The target is a DUF1491 domain-containing protein.

Target sequence: MLLSTDIWVAALIRRAELGGAFATVARKGDARAGAVLVKAVDRREGTARLFSEATRGDGERFWMQPVRSTFEPDLDAYAERAARIDPDIWVVEIEDRDGRHFLTEPVES

Starting nanobody, numbered sequentially along the chain: EVQLVESGGGLVQPGGSLRLSCAASGFTFEDYAMGWFRQAPGQEREFVAIISISGVKTDYEDSAKGRFTISRDNAKNTVYLQMNSLKPEDTGVYFCAARGFFRGNRDRVLYWGQGTQVTVSS

In silico complex, binder last:
């Protein structure tokens, strides 16, 4: 059974906070079914990565990086464009000294 | 006053090389990640390269991999972009950018330079 997006996001934020990271909802989307972008900020190195949900041909869900850049303003520009196209999306930001994302599904490098 | 001043641009033939420099002042350079971006006429600014605060991590847009090298010299408060095997598609204004955090604060700081023109033309 899939969680509603708001509950899933709350769980991610709690998990990040317990791990010692700072996490916040940078943009709130549709509570039930909004798609999620996760921005993981590496505070030590000053870089970031942006992750979006994707599904493989076999139905397996995973996280991909839709933008090659690790420069945060470029990632923010992508997220802003995505939100104009789909206003139901969420943007969650996680800031961690080691750049951890705290996602539990497989993540493409 | 914060300043990022790019230099080293110019006109070069395809296959040639240029080395861009960006001299920084007015902030603690070694606490900032540094990047290069470019913008062609009528196009959006696009990411070219980034070097992390420590200098250990670098990243490049796909077409620059293997041709461009970003580096930094903290003693000179300068970031460089060595551009080899230049192509007409590399033509544009190249901007230096600095990204960092205030100590003890979540506020993010972003500075941009004024840009230097690179033209690759036969």
């Amino acid at each position: 059974m899939l969680l509603s997006t708001d509950i899933w996001v709350a769980a991610l934020i709690r998990r990040a906070e317990l791990g010692g990271a700072f996490a916040t909802v940078a943009r709130k989307g549709d509570a039930r079914a909004g798609a999620v972008l996760v921005k993981a900020v590496d505070r030590r190195e000053g870089t970031a990565r942006l992750f979006s949900e994707a599904t493989r041909g076999d139905g397996e869900r995973f996280w991909m990086q839709p933008v090659r850049s690790t420069f945060e303003p470029d990632l923010d520009a992508y997220a802003e464009r995505a939100a104009r196209i789909d206003p139901d999306i969420w943007v969650v930001e996680i800031e961690d000294r080691d750049g951890r994302h705290f996602l539990t599904e497989p993540v493409e490098s | 006053e914060v300043q990022l001043v790019e230099s080293g641009g110019g006109l070069v033939q395809p296959g040639g090389s240029l080395r861009l420099s960006c001299a920084a002042s007015g902030f603690t350079f070694e606490d900032y990640a540094m990047g290069w971006f470019r913008q062609a006429p009528g196009q959006e600014r696009e990411f070219v390269a980034i070097i992390s605060i420590s200098g250990v991590k670098t990243d490049y847009e796909d077409s620059a991999k293997g041709r461009f090298t970003i580096s930094r010299d903290n003693a000179k408060n300068t970031v460089y972009l060595q551009m080899n095997s230049l192509k007409p598609e590399d033509t544009g204004v190249y901007f230096c950018a600095a990204r960092g955090f205030f100590r003890g604060n979540r506020d993010r700081v972003l500075y941009w330079g004024q840009g230097t023109q690179v033209t690759v033309s036969s």

All structures and binding outcomes described here are computational predictions, and none has been measured.

## Variant 1: Gly104 and Asn105

The first variant changes Gly104 to Gln and Asn105 to Ser in the binder's CDR3 loop. Gly104 has no steady target contact, while Asn105 makes a backbone hydrogen bond to target Arg43. The predicted effect is positive, and this variant becomes the current lead. Ser105 keeps the bond, and Gln104 only grazes Arg43. Replacing a flexible glycine may steady the loop, but neither change can be credited alone.

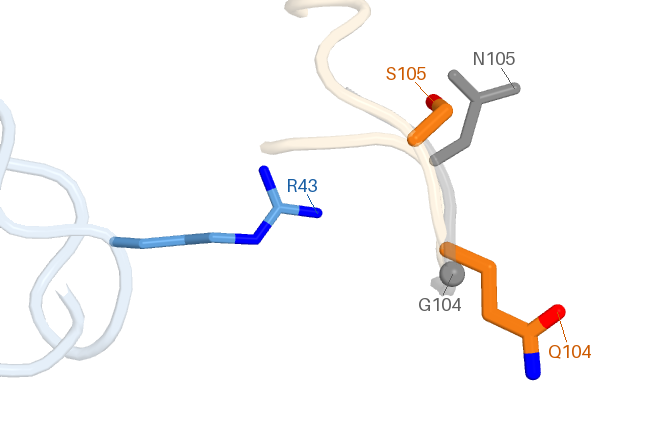
Gly104 to Gln and Asn105 to Ser beside target Arg43, with old side chains in gray, new ones in orange and the target in blue. In every panel, a dashed line is a polar contact in that particular model; a bond that most other predictions lack is treated as absent in the text.

## Variant 2: Arg106

Arg106 to Ile replaces a CDR3 residue that rests against target Phe22 and Glu95 and forms a salt bridge with the latter. Predicted affinity is much lower than for the current lead. No reliable binding pose emerges, plausibly because a short, branched hydrocarbon cannot pair with the glutamate.

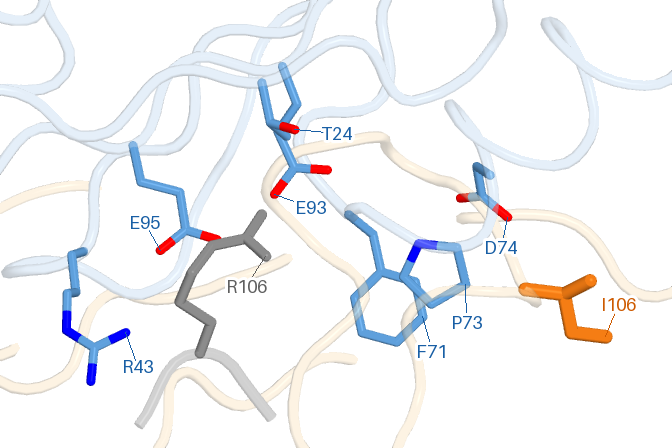
Arg106 to Ile, overlaid on the earlier design's pose, with target residues including Arg43, Glu93 and Glu95.

## Variant 3: Phe101

In CDR3, Phe101 lies against target Arg43 and is changed to Gly. The change is computed to be strongly unfavorable, and the nanobody cannot be placed with confidence. Glycine removes an aromatic surface suited to packing against arginine and may also loosen the loop.

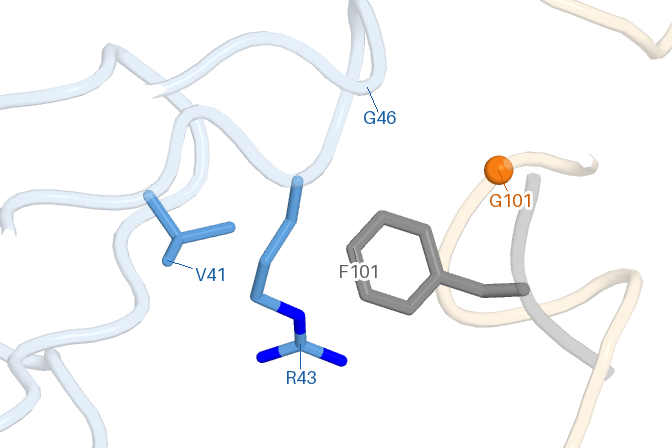
Phe101 to Gly, with target Val41, Arg43 and Gly46.

## Variant 4: Ser52 and Phe101

This variant combines Ser52 to Asn in CDR2 with Phe101 to Tyr. Ser52 touches and hydrogen-bonds to target Glu45, while Phe101 contacts target Arg43. The pair is expected to reduce affinity sharply, and the bound arrangement is uncertain. Both replacements are larger and could crowd their sites, although their effects cannot be separated.

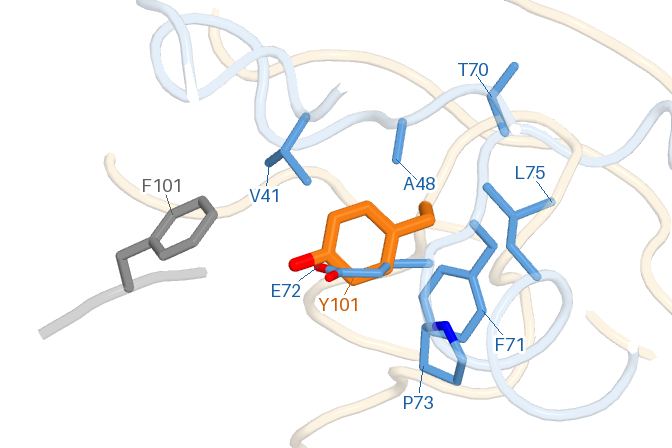
Phe101 to Tyr, overlaid on the earlier design's pose, with target residues including Val41, Phe71 and Glu72.

## Variant 5: Arg99

Arg99 in CDR3 is changed to Gly. The arginine runs along target Phe71, Glu72 and Pro73 and forms a salt bridge with Glu72. The predicted effect is strongly negative. No dependable complex is modelled, probably because the packing and the charge pair disappear together.

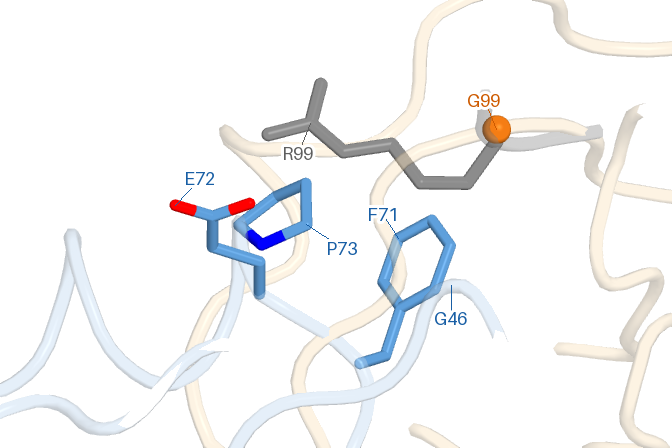
Arg99 to Gly, overlaid on the earlier design's pose, with target Gly46, Phe71, Glu72 and Pro73.

## Variant 6: Ile50 and Ser52

Two CDR2 changes come together, Ile50 to Gln and Ser52 to Lys. Ile50 sits against target Phe71, and Ser52 hydrogen-bonds to target Glu45. Predicted affinity is far lower, with no well-defined pose. Polar glutamine may suit the aromatic ring poorly, and lysine, despite its complementary charge, may be too long for the serine's place. Either could be responsible.

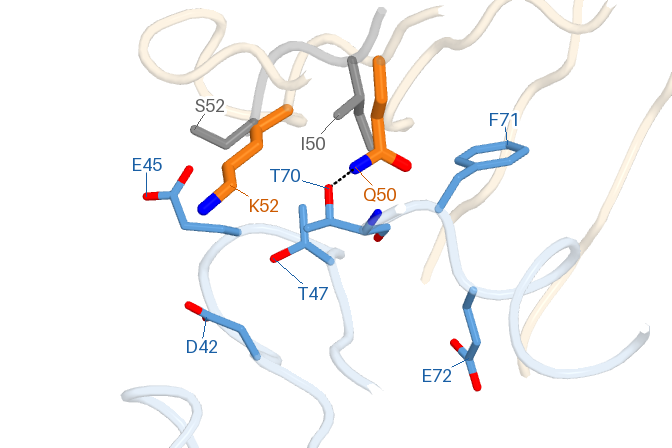
Ile50 to Gln and Ser52 to Lys, with target residues including Asp42, Glu45 and Phe71.

## Variant 7: Asp59

Asp59 to Asn neutralizes a CDR2 side chain that hydrogen-bonds to target Thr70. In the current lead, this is computed to be highly unfavorable, and the binder's placement becomes uncertain. Asparagine is similar in size and can also form hydrogen bonds, so the contacts do not explain the result.

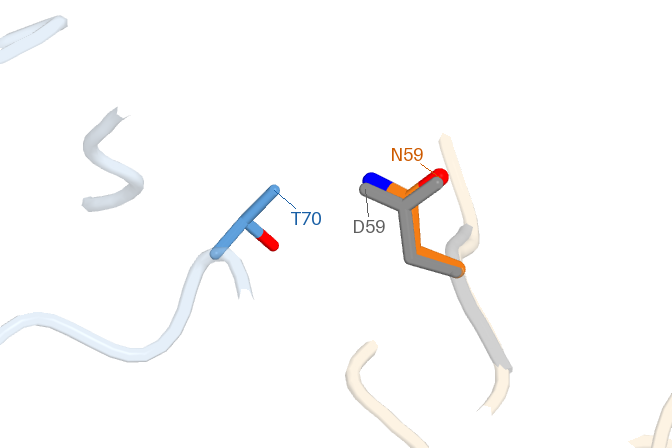
Asp59 to Asn, overlaid on the earlier design's pose, with target Thr70.

## Variant 8: Ile53 and Asp59

Here CDR2 receives Ile53 to Tyr and Asp59 to Tyr. Ile53 contacts target Glu45 and Gly46, with a hydrogen bond between its backbone and that of Glu45, while Asp59 bonds to target Thr70. The changes are expected to reduce affinity greatly. No convincing pose is found, perhaps because one or both bulky rings fit poorly against these target loops.

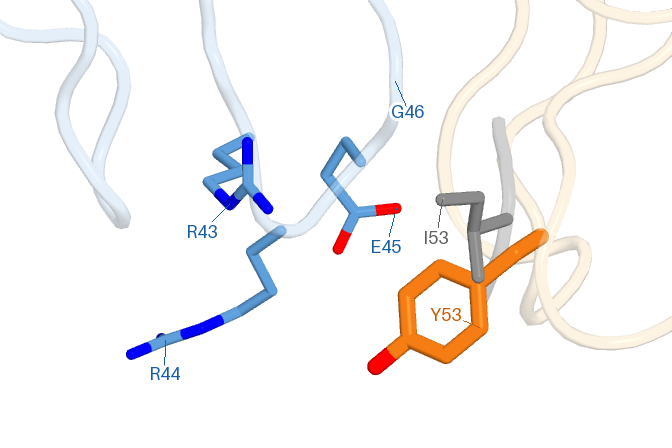
Ile53 to Tyr, overlaid on the earlier design's pose, with target Arg43, Arg44, Glu45 and Gly46.

## Variant 9: Arg106 and Arg108

Arg106 to Met is paired with Arg108 to Lys in CDR3. Arg106 engages target Phe22 and Glu95, while Arg108 forms salt bridges with target Glu72, Glu93 and Glu95, close to the like charge of target Lys39. The predicted effect is strongly negative, leaving the binding mode unresolved. Losing one positive charge and both guanidinium groups probably leaves this acidic patch poorly matched.

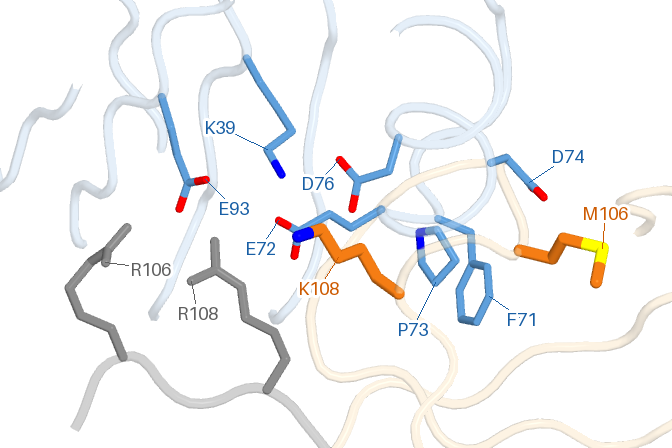
Arg106 to Met and Arg108 to Lys, overlaid on the earlier design's pose, with target residues including Lys39, Glu72 and Glu93.

## Variant 10: Phe102

Phe102, a CDR3 residue in only glancing contact with target Arg43, is changed to Arg. Predicted affinity is higher, and Arg102 joins Gln104 and Ser105 in the current lead. The arginine makes equally little contact, so the interface offers no direct explanation. A charged side chain may simply suit this peripheral position better than a hydrophobic ring.

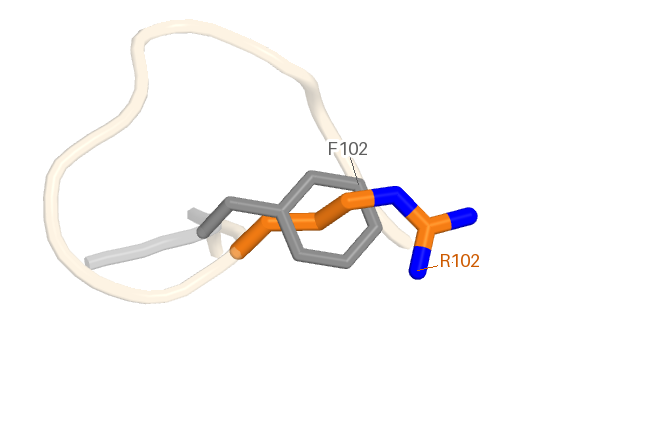
Phe102 to Arg, with no target residue near enough to be drawn.

## Variant 11: Arg106

Arg106 to Lys keeps the positive charge of a residue that, in the current lead, lies against target Phe22 and Glu95 and forms salt bridges with Glu93 and Glu95. The change is computed to be unfavorable and is not kept. Lysine preserves the packing but loses both bridges, while binder Arg99 gains packing against target Glu72. Charge alone appears insufficient without arginine's reach and broad hydrogen-bonding head.

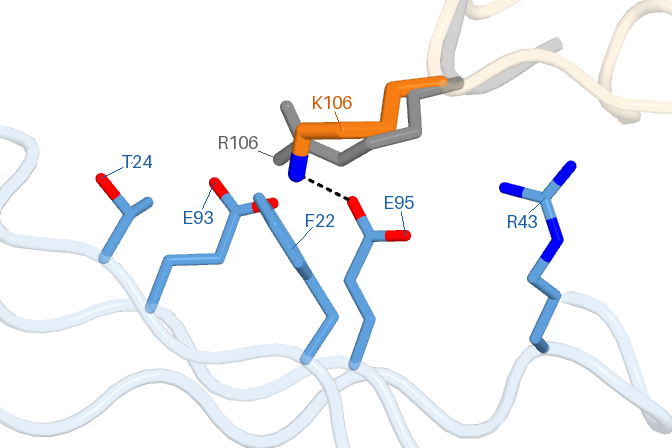
Arg106 to Lys, with target residues including Phe22, Glu93 and Glu95.

## Variant 12: Ser105 and Arg106

Ser105 to Arg and Arg106 to Ile shift an arginine one place along the loop. Ser105 makes a backbone hydrogen bond to target Arg43, and Arg106 contacts target Phe22, Glu93 and Glu95. Predicted affinity is much lower, and no trustworthy pose results. Ile106 alone behaves similarly in variant 2, which suggests that a neighboring arginine cannot stand in for Arg106.

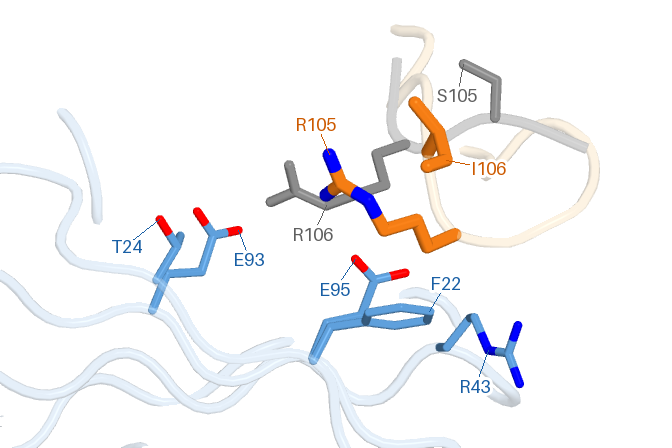
Ser105 to Arg and Arg106 to Ile, with target residues including Phe22, Arg43 and Glu95.

## Variant 13: Asp59

Asp59 to Asn is now made in the lead containing Arg102, where the aspartate rests against target Thr70 without a hydrogen bond. The change is expected to enhance affinity and is carried into the current lead. Asn59 keeps the packing and hydrogen-bonds to the backbone of Thr70, possibly because its amide can donate a hydrogen bond whereas a carboxylate cannot. The same change has the opposite effect in variant 7, so its predicted benefit seems to depend on the surrounding sequence or pose.

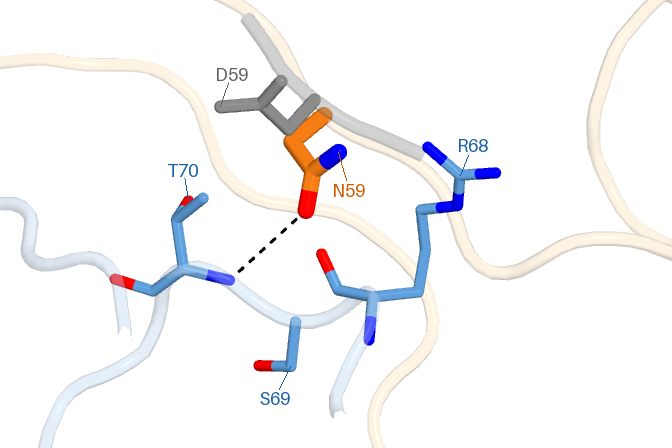
Asp59 to Asn, with target Arg68, Ser69 and Thr70.

## Variant 14: Asn59 and Arg106

Asn59 to Asp is combined with Arg106 to Ile. Asn59 bonds to the backbone of target Thr70, while Arg106 touches target Phe22 and pairs with Glu95. The predicted effect is strongly negative. Asp59 only brushes target Arg68, Ser69 and Thr70, and Ile106 retains just the Phe22 contact. Binder Ala97, Arg108 and Leu110 gain packing against target Phe71, Glu72 and Pro73, respectively, but this apparently cannot offset the lost polar interactions.

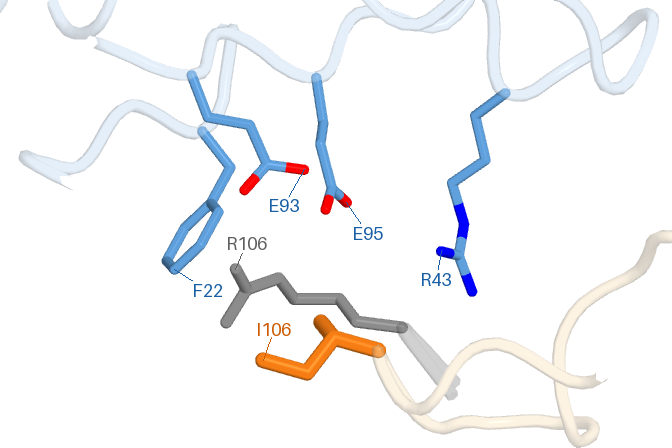
Arg106 to Ile, with target Phe22, Arg43, Glu93 and Glu95.

## Variant 15: Arg108

Arg108 to Lys is made alone, at the residue that bridges target Glu72, Glu93 and Glu95 near Lys39. Predicted affinity is lower, so the current lead stands. Lysine keeps all three salt bridges, stays near Lys39 and adds packing against Glu72, while binder Arg106 now approaches the like charge of target Arg43. That repulsion, or lysine's more limited hydrogen bonding, may contribute, but the contacts give no clear answer.

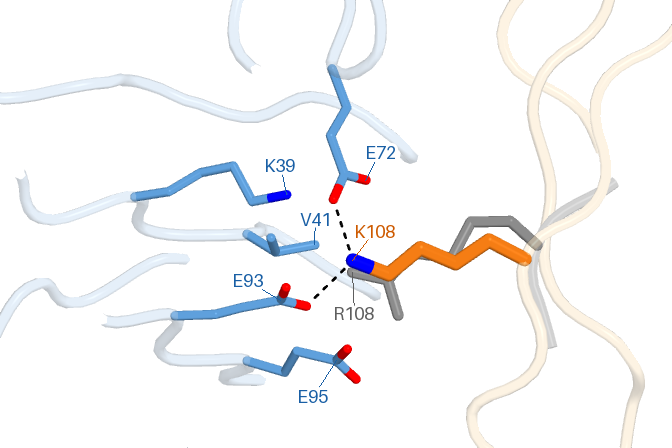
Arg108 to Lys, with target residues including Lys39, Glu72, Glu93 and Glu95.

## Variant 16: Lys57 and Phe101

This variant changes Lys57 to Ser in CDR2 and Phe101 to Leu. Lys57 forms a salt bridge with target Asp42 and lies along Glu45, while Phe101 meets target Arg43. The combination is computed to be highly unfavorable, with no reliable docked arrangement. The lost charge, the lost aromatic ring or both could account for this.

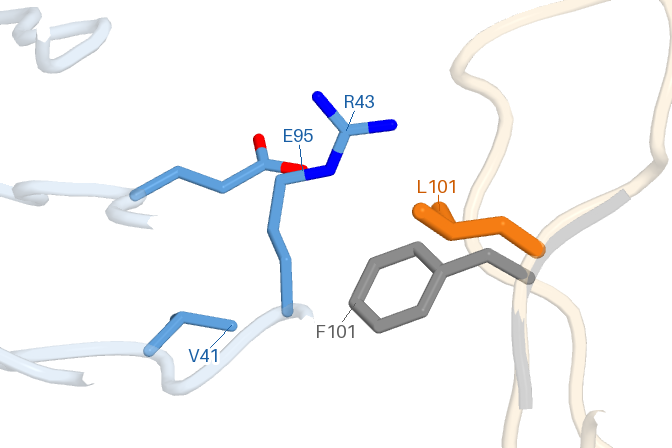
Phe101 to Leu, with target Val41, Arg43 and Glu95.

## Variant 17: Arg99

Arg99 to Leu puts a hydrophobic side chain where arginine contacts target Phe71 and Pro73 and pairs with Glu72. It is expected to reduce affinity greatly, and the complex is no longer modelled confidently. Since glycine fares similarly, this position probably needs arginine's charge or length in addition to nonpolar bulk.

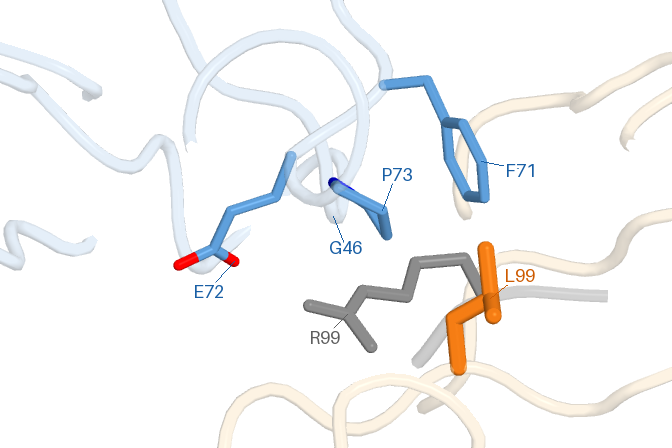
Arg99 to Leu, with target Gly46, Phe71, Glu72 and Pro73.

## Variant 18: Arg106

Arg106 to Tyr introduces an aromatic ring where arginine touches target Phe22 and forms a salt bridge with Glu95. Predicted affinity is far lower, and the pose is uncertain. Tyrosine could in principle pack against phenylalanine, but like isoleucine and methionine it cannot form the salt bridge, which is the likely problem.

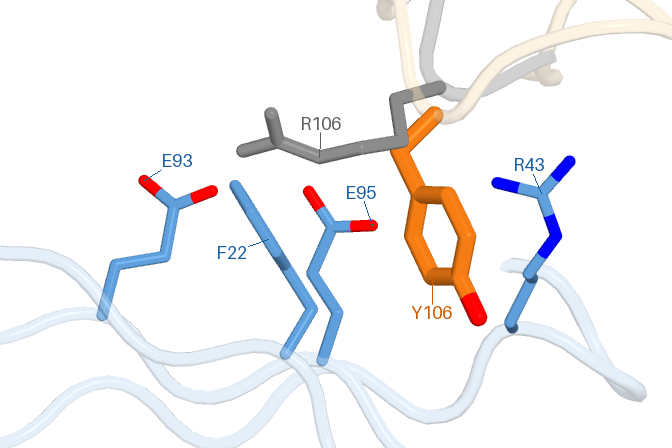
Arg106 to Tyr, with target Phe22, Arg43, Glu93 and Glu95.

## The resulting design and its interface

Variant 13 is the best design overall, carrying Asp59 to Asn, Phe102 to Arg, Gly104 to Gln and Asn105 to Ser. Its predicted affinity is much higher than that of the starting nanobody, and its interface is modelled with moderate confidence.

Final sequence: EVQLVESGGGLVQPGGSLRLSCAASGFTFEDYAMGWFRQAPGQEREFVAIISISGVKTNYEDSAKGRFTISRDNAKNTVYLQMNSLKPEDTGVYFCAARGFRRQSRDRVLYWGQGTQVTVSS

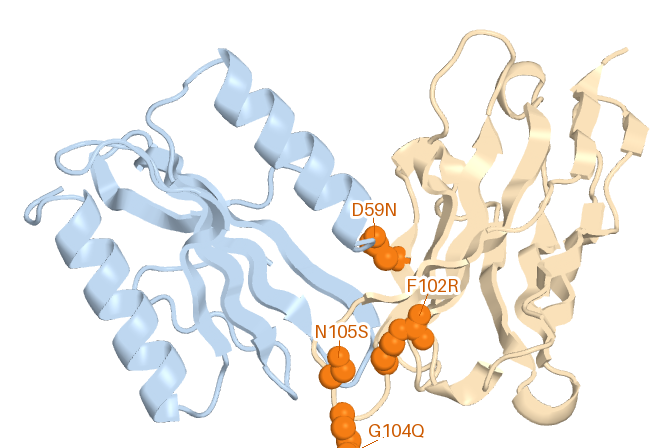
The whole final complex, with the target in pale blue, the binder in pale orange and side chains that differ from the start as orange spheres.

The predictions chiefly favor arginine at binder positions 99, 106 and 108, facing target Glu72, Glu93 and Glu95. Every uncharged replacement tried at 99 or 106 comes with a large predicted loss, and even lysine is computed to be unfavorable at 106 and 108. Phenylalanine is favored at 101, against target Arg43, although only glycine is tested there alone.

In CDR2, the predictions favor keeping hydrophobic Ile50 against target Phe71, Ser52 and Ile53 at target Glu45, and Lys57 opposite target Asp42, though this evidence comes from paired changes. Binder Phe37, Leu110 and Trp112 also surround Phe71 in the model but are never varied. Arg102 and the Gln104 and Ser105 pair are favored despite adding little contact, and Asn59 is favored only in the design that already has Arg102. On these predictions, a designer should avoid removing the charges that face the acidic patch, stripping the ring from position 101, or crowding the CDR2 contacts with larger side chains.